Mutating a minibinder against an Acinetobacter HIRAN domain

The target is a HIRAN domain-containing protein from Acinetobacter, and the sequence used here may be just one domain of it. The site consists mostly of loops, with some adjoining strand residues.

Target sequence: MVDIVGEQSYQANLRKIAGPKQEKSKYVEVMARVVSEPFNAYDKNAVKIEINGLTVGYLSRNDAKLLAGKVINKTVPALINGGWLDNDSEGSYGVKLGIQSLNELI

Starting binder, a helical design of 63 residues: PPPLTPEEQAEAQAIYELMTQEERLRVIAEAQRVGGDSPEERVAFYAFVRSFIARNRSRLRAA

This is the structural model for those sequences.
């Protein structure tokens, strides 16, 4: 599976998709849209991940750079995990893409 | 010129996603050609995006 970055900025969106935090870590299988953002002010190579029309993160800068110049617009399996809350600890929601390599996005 | 607002970026993205694959390839190539990390290159990029929005905003109404 491929890790994404930036989920910390989209925790509210992930809560809407996966539901409130629970004692056990989430395991929510979804479909994610993976799309180029050529007008991103921080990185013109940026590749956004959306679930249910909500942004949940981006490919890392390094992964995005490997895809530079390509039109990325694919729907792939994804997993939402984390999002736990118990008496001792709390974990953020995370997202993984259910692909084996970045080439599956081209 | 000021930095792009989130609203400007979202509008440009929405237009881009209505385009054909061929048009998207041209947009990506142009964005990379204009872009860079220097202050001058950032200003050129902001102008490119605003021009792109102005030239193509009608696509949002046609969709």
């Amino acid at each position: 599976m491929v890790d994404i970055v930036g989920e910390q900025s989209y925790q509210a969106n992930l809560r809407k998709i996966a539901g409130p935090k629970q004692e056990k870590s989430k395991y929510v299988e979804v479909m994610a849209r993976v799309v180029s953002e050529p007008f991103n002010a921080y990185d013109k190579n940026a590749v956004k991940i959306e679930i249910n029309g909500l942004t949940v993160g981006y490919l890392s800068r390094n992964d995005a750079k490997l895809l530079a110049g390509k039109v990325i617009n694919k729907t792939v399996p994804a997993l939402i995990n984390g999002g736990w809350l118990d008496n001792d600890s709390e974990g953020s929601y995370g997202v993984k893409l259910g692909i084996q390599s970045l080439n599956e996005l081209i | 010129p000021p930095p792009l607002t989130p609203e400007e970026q979202a509008e440009a993205q929405a237009i881009y996603e209505l385009m054909t694959q061929e048009e998207r390839l041209r947009v990506i190539a142009e964005a990379q050609r204009v872009g860079g990390d220097s202050p001058e290159e950032r200003v050129a990029f902001y102008a490119f995006v605003r021009s792109f929005i102005a030239r193509n905003r009608s696509r949002l109404r046609a969709a």

The site takes in the target's loop from Glu37 to Asn45, a second stretch from Ala68 to Val71, and strand residues including Arg33 and Ser36. All structures and binding effects here are computed estimates, and only experiments could confirm them. Every mutation is in the binder, and each mutant is built on and compared with the incumbent, the best design so far.

The first mutant is p.Ala12Leu + p.Gln13Lys + p.Phe45Gln. In helix 1, Ala12 rests on target Phe39, while Gln13 hydrogen bonds to the backbone of target Ser36 and touches Glu37. Phe45, in helix 3, lies against target Phe39 and Lys44. Predicted affinity is much lower, and the model finds no reliable binding mode. Leucine may crowd a spot suited to alanine, though any of the mutations could be responsible.

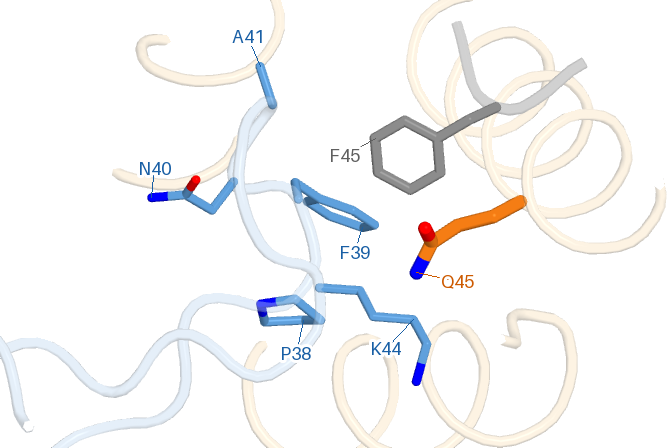
The p.Phe45Gln mutation beside target Phe39 and Lys44, with the old side chain gray, the new one orange and target residues blue. Here and below, any dashes link polar atoms that lie close in one sampled model; a bond that most other predictions lack is treated as absent in the text.

Next is p.Gln9Asp + p.Val27Gly + p.Phe52Leu. Gln9 (helix 1) hydrogen bonds to the backbone of target Ala41, and Val27 (helix 2) and Phe52 (helix 3) both touch target Phe39. The combination is predicted to be very harmful, leaving the binder's placement uncertain. It plausibly strips nonpolar surface from around that ring, and glycine also tends to weaken helices.

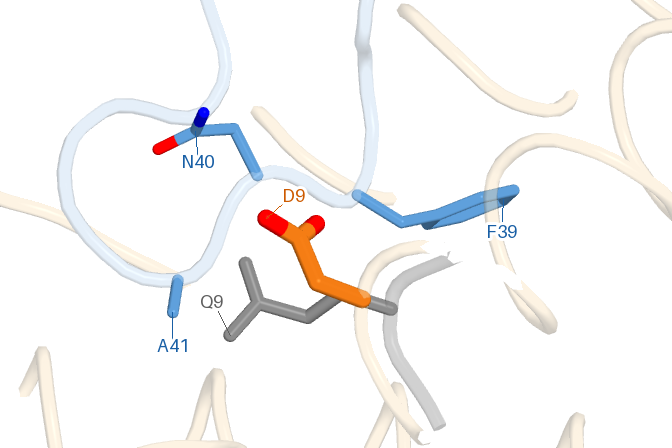
The p.Gln9Asp mutation near target Phe39, Asn40 and Ala41.

In p.Tyr16Leu + p.Gly35Trp + p.Val49Trp, Tyr16 (helix 1) starts against target Pro38 and Phe39, the loop residue Gly35 grazes target Lys44, and Val49 (helix 3) touches target Phe39. This mutant is less likely to bind, by the model. Leu16 and Trp49 both contact target Pro38 and Phe39, and Trp35 reaches target Ala41, Tyr42 and Lys44. However, the binder shifts: Gln9 and Gln13 lose their hydrogen bonds to the target backbone, although Gln13 finds target Lys48. The added bulk may be displacing helix 1.

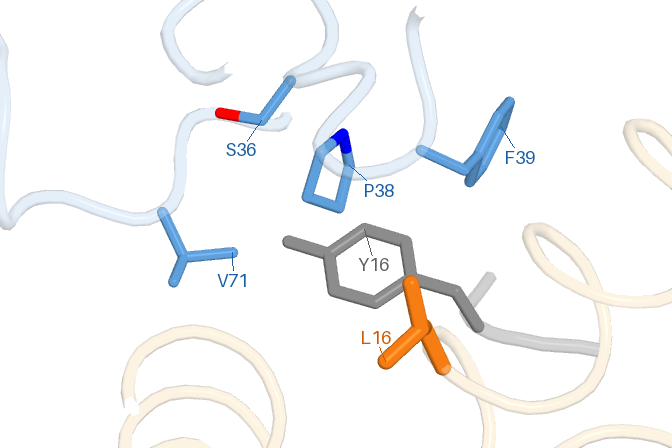
The p.Tyr16Leu mutation with target Ser36, Pro38, Phe39 and Val71.

The single mutation p.Gln32Pro replaces a helix 2 residue that hydrogen bonds to target Asn45. Predicted affinity is far lower, with no dependable docking. Proline cannot offer that side-chain bond and may also distort the helix.

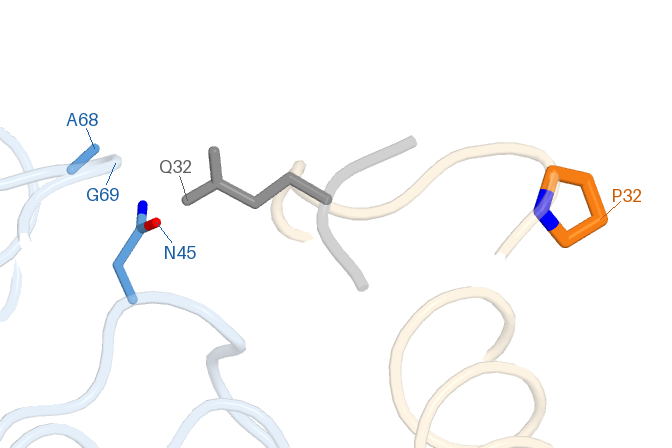
The p.Gln32Pro mutation, laid onto the earlier design's pose, near target Asn45, Ala68 and Gly69.

With p.Gln9Trp + p.Gln32Asp + p.Phe45Ser, the residues replaced are the hydrogen bond partners of target Ala41 and Asn45, plus a ring touching target Phe39 and Lys44. The model rates this mutant much less likely to bind and cannot settle on a complex. Losing both glutamine amides could explain that, but the much smaller serine may contribute.

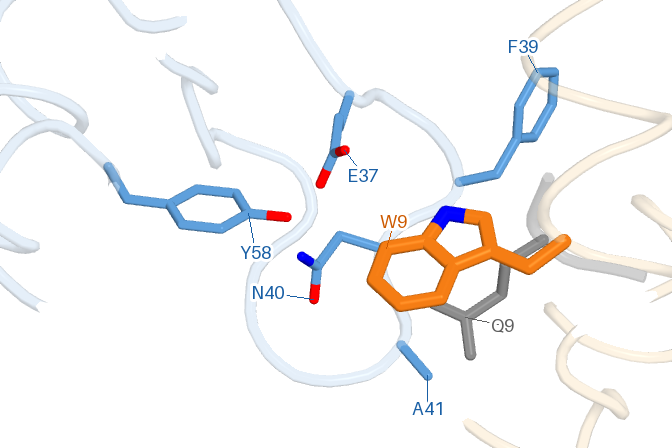
The p.Gln9Trp mutation near target Phe39, Asn40 and Ala41.

The mutant p.Gln9Phe + p.Arg24Tyr + p.Phe48Leu changes the partner of target Ala41 again, along with Arg24 (helix 2), which lies on target Val71, and Phe48 (helix 3), which lies on target Phe39. It is predicted to be strongly harmful, and no trustworthy pose emerges. Phenylalanine cannot make the glutamine's hydrogen bond, and leucine may cover the target ring less well.

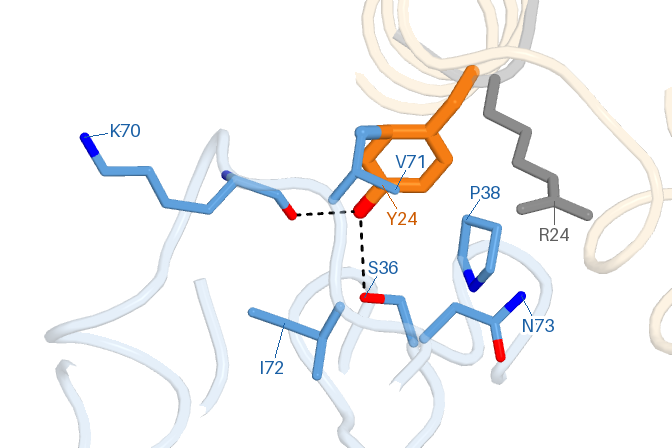
The p.Arg24Tyr mutation near target Lys70, Val71 and Asn73.

In p.Gln21Phe + p.Arg24Asn + p.Phe52Tyr, the helix 2 residues Gln21 and Arg24 start on target Val71, and Phe52 on target Phe39. Predicted affinity is lower. Each replacement keeps the same partner, so the contacts do not explain the drop.

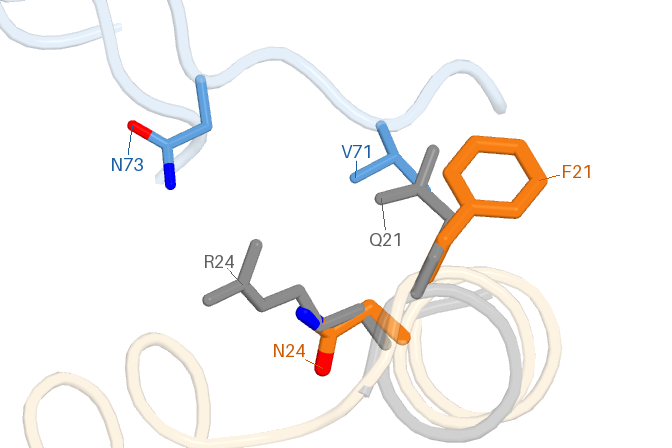
The p.Arg24Asn and p.Gln21Phe mutations beside target Val71 and Asn73.

Next comes p.Glu17Gln + p.Gln21Glu + p.Phe45His. Glu17 (helix 1) forms a salt bridge with target Arg33 and touches Val35, Gln21 contacts target Val71, and Phe45 meets target Phe39 and Lys44. The set is predicted to be harmless but no real gain, so the incumbent stays. Gln17 and Glu21 only brush the target, and binder Arg24 now sits near the like-charged target Arg33. Meanwhile, His45 hydrogen bonds to the backbone of target Pro38 and Asn40, which may offset the lost salt bridge.

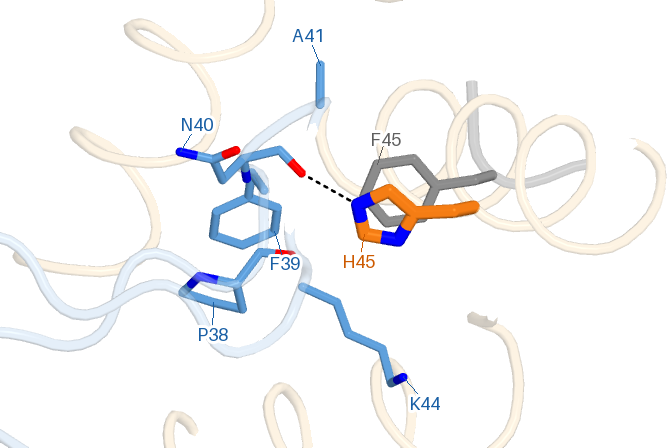
The p.Phe45His mutation with target Pro38, Phe39, Asn40 and Lys44.

The pair p.Gln32His + p.Val49Glu alters the hydrogen bond partner of target Asn45 and a side chain against target Phe39. By the model, it is far less likely to bind, and its position is unresolved. Histidine may not reproduce glutamine's geometry, and a charge beside a nonpolar ring is probably costly.

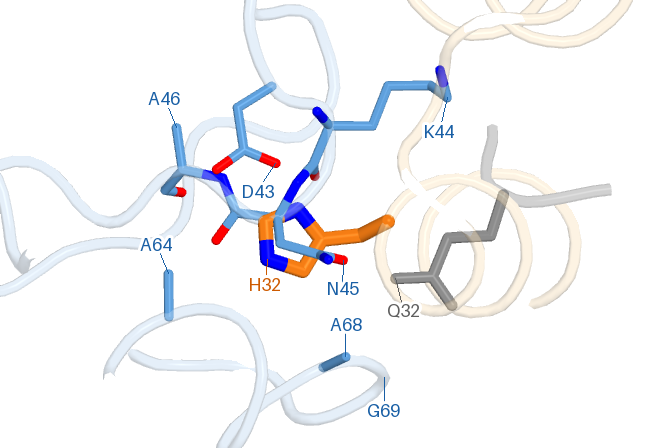
The p.Gln32His mutation, laid onto the earlier design's pose, near target Asn45, Ala68 and Gly69.

In p.Gln21Ile + p.Arg24His, both original residues touch target Val71. This is predicted to be harmful. His24 keeps the contact, whereas Ile21 has no lasting contact with the target. The shorter, branched isoleucine may lack the reach, though histidine could share the blame.

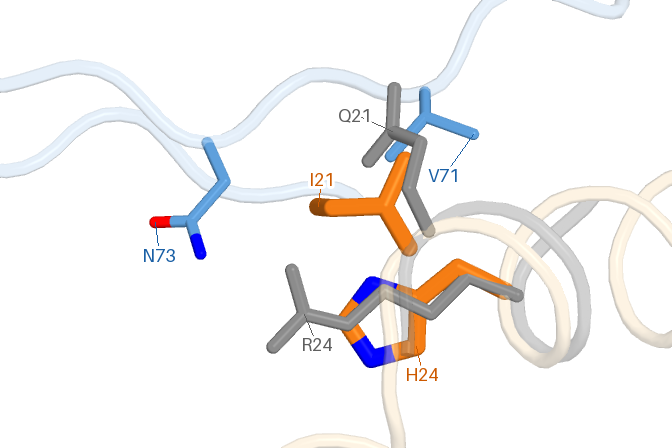
The p.Arg24His and p.Gln21Ile mutations beside target Val71 and Asn73.

On its own, p.Phe48Trp enlarges a helix 3 ring that contacts target Phe39. Predicted affinity is much higher, and this becomes the incumbent. Trp48 keeps the same partner, while Val27 gains target Pro38 and Gln9 settles against target Ala41. Ile28 loses target Val71, and Phe45 loses target Lys44. The broader indole probably fills the space around the target ring better, and here the gain belongs to a single mutation.

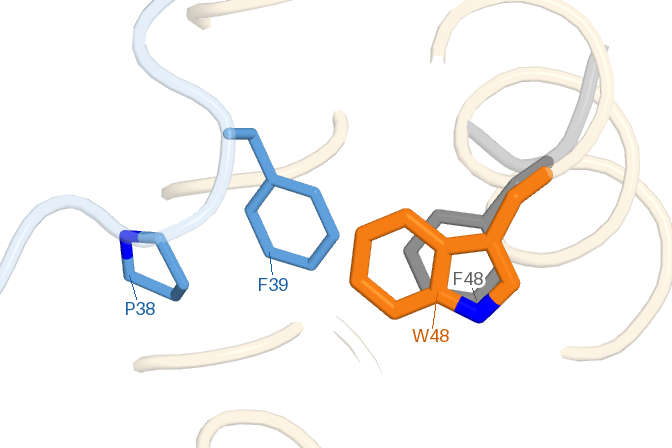
The p.Phe48Trp mutation with target Pro38 and Phe39.

With Trp48 in place, p.Val27Gln + p.Gln32Glu replaces a valine on target Pro38 and Phe39, and the glutamine that bonds to target Asn45 and touches Gly69. The pair is predicted to be very harmful, with no convincing complex. Glutamate has nearly glutamine's shape but is charged and cannot normally donate a hydrogen bond. Gln27 also brings a polar group to a nonpolar patch, so either could matter.

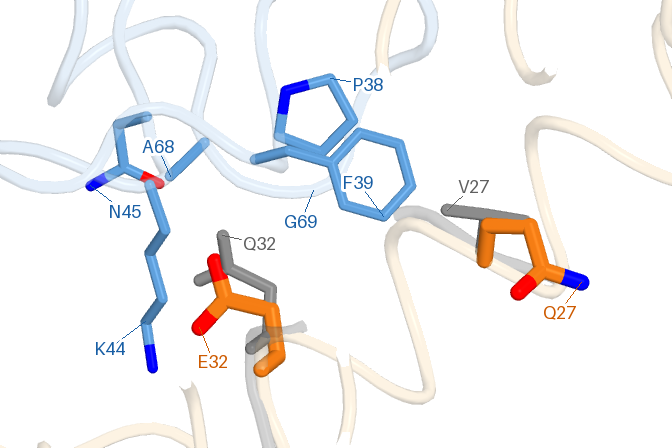
The p.Gln32Glu and p.Val27Gln mutations with target Pro38, Phe39, Asn45 and Gly69.

Then p.Gln32Tyr changes only the residue facing target Asn45 and Gly69. The mutant is much less likely to bind, by the model, which again cannot place it reliably. Since tyrosine suits a helix far better than proline does, this suggests that glutamine's own size and amide matter here.

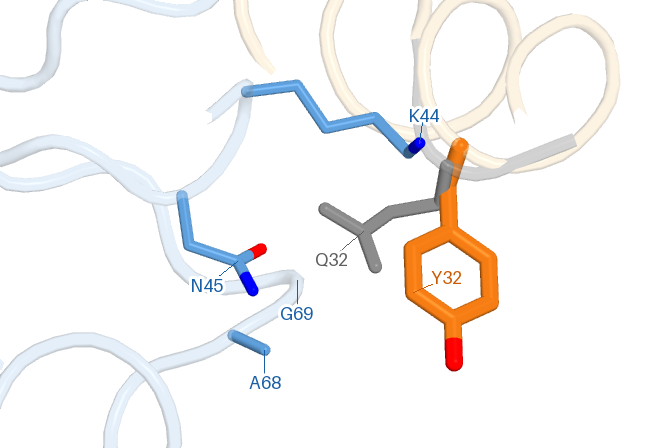
The p.Gln32Tyr mutation near target Lys44, Asn45, Ala68 and Gly69.

In p.Ala12Ile + p.Phe52Leu, both starting residues touch target Phe39. Predicted affinity is far lower, and no pose is well supported. Isoleucine may crowd one side of the ring while leucine leaves a gap on another. Both remain hydrophobic, which suggests that shape matters too.

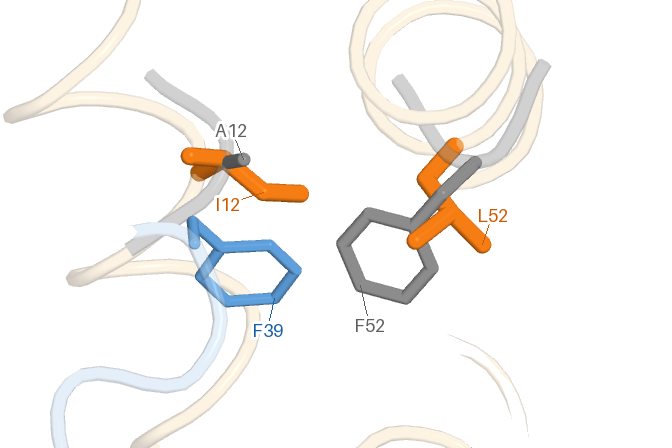
The p.Ala12Ile and p.Phe52Leu mutations around target Phe39.

The mutant p.Gln9Leu + p.Arg24Trp replaces the glutamine that bonds to and rests on target Ala41, and the arginine on target Val71. It is predicted to be severely harmful, with the docking left in doubt. Leucine cannot keep the hydrogen bond and tryptophan may be too bulky, but their effects cannot be separated.

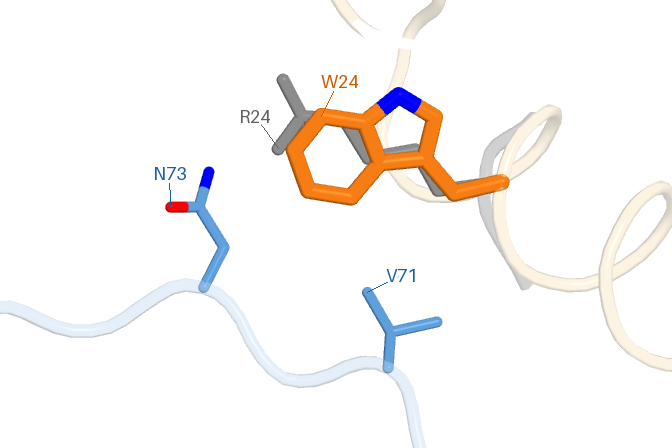
The p.Arg24Trp mutation beside target Val71 and Asn73.

Both mutations in p.Val43Gln + p.Val49Thr lie in helix 3, where Val43 has no regular target contact and Val49 touches target Phe39. The pair is predicted to be helpful and joins Trp48 in the incumbent. Gln43 stays clear of the target, and Thr49 keeps valine's contact. Phe45 gains target Asn40, while Tyr16 loses target Phe39 and Gln9 rests less closely on target Ala41. Threonine's valine-like shape may explain why it fits, but the source of the gain is unclear.

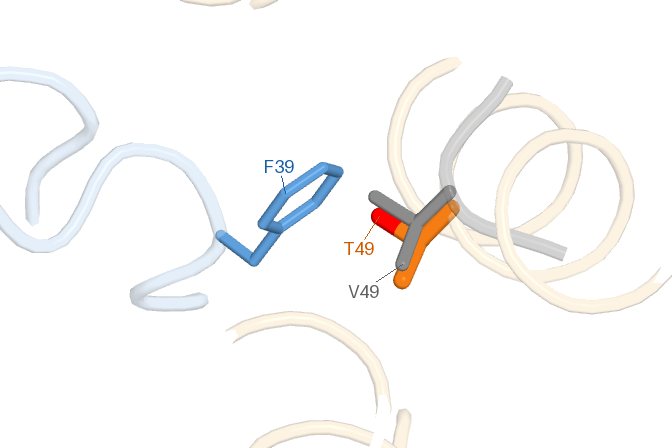
The p.Val49Thr mutation beside target Phe39.

Next, p.Tyr16Trp + p.Trp48Ile changes the residues lying on target Pro38 and Phe39, respectively. Predicted affinity is much lower. Trp16 spreads across target Ser36, Pro38, Phe39 and Val71, but Ile48 no longer holds a contact with the target, and Val27 loses target Pro38. Given the earlier single mutation at position 48, losing the indole is the likelier cause, and the broader contact at 16 apparently cannot compensate.

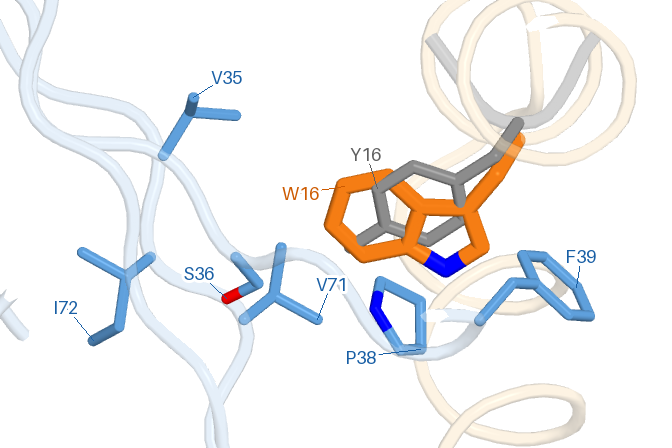
The p.Tyr16Trp mutation with target Ser36, Pro38, Phe39 and Val71.

In p.Pro6Glu + p.Arg24Gln + p.Leu25Glu, Pro6 (helix 1) makes no sustained target contact, while Arg24 and Leu25 (helix 2) touch target Val71. This mutant is more likely to bind, by the model, and becomes the incumbent. Glu6 stays off the interface, and Gln24 and Glu25 both keep target Val71. Ile28 regains that valine, and Leu4 and Gln9 nestle against target Ala41. Removing a positive charge that can approach target Arg33 might help, but Asn24 and His24 did so in mutants with lower predicted affinity. Glutamine's length and flexibility may matter, or the other mutations may supply the gain.

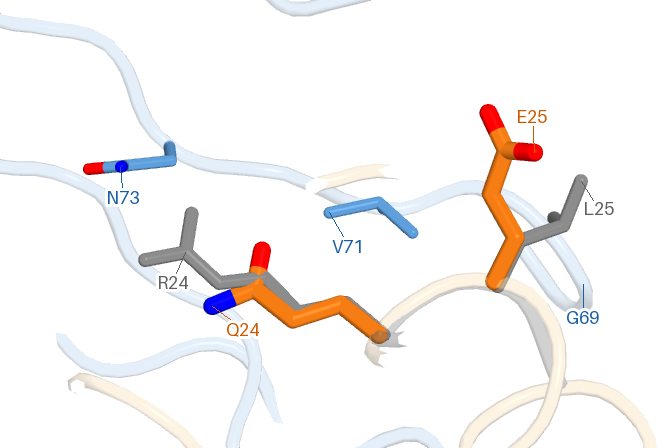
The p.Arg24Gln and p.Leu25Glu mutations near target Gly69, Val71 and Asn73.

The best design overall carries p.Pro6Glu + p.Arg24Gln + p.Leu25Glu + p.Val43Gln + p.Phe48Trp + p.Val49Thr. Its predicted affinity is much higher than the starting binder's, and its interface is modelled with confidence.

Final sequence: PPPLTEEEQAEAQAIYELMTQEEQERVIAEAQRVGGDSPEERQAFYAWTRSFIARNRSRLRAA

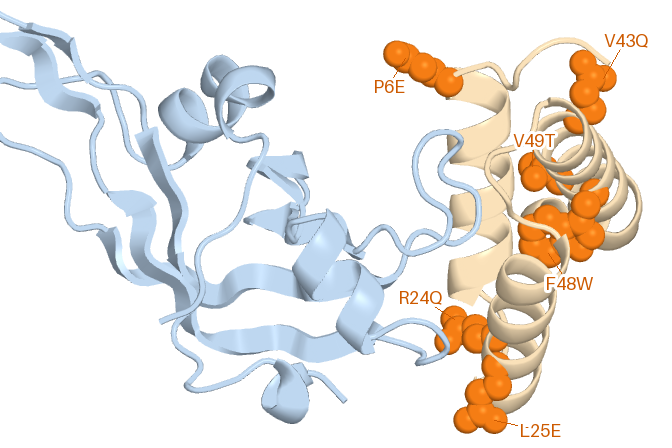
The whole final complex, with the target pale blue, the binder pale orange and side chains that differ from the start as orange spheres.

The predictions favor a binder that closely surrounds target Phe39. That means a large aromatic at binder position 48, tryptophan being the best tried, along with a small Ala12, a nonpolar Val27, an aromatic Phe52 and a compact, uncharged residue such as threonine at 49. Position 45 appears to accept phenylalanine or histidine. Binder Tyr16, Val27 and Ile28 cover the neighboring target Pro38.

Around this core, the predictions favor keeping binder Gln32 for target Asn45, and Gln9 and Gln13 for the target backbone at Ala41 and Ser36. The evidence is strongest for Gln32, since the other two were only changed in combinations. Binder Glu17 pairs with target Arg33, though that salt bridge seems replaceable. Beside target Val71, flexible polar residues such as binder Gln24 and Glu25 fit well.

The changes to avoid, by these predictions, are replacing Gln32, putting an aliphatic residue at 48 or 52, enlarging Ala12, adding charge or bulk at 49, and placing a ring at 24. Most of those warnings come from combined mutations, so they are less certain than the preferences for Trp48 and Gln32.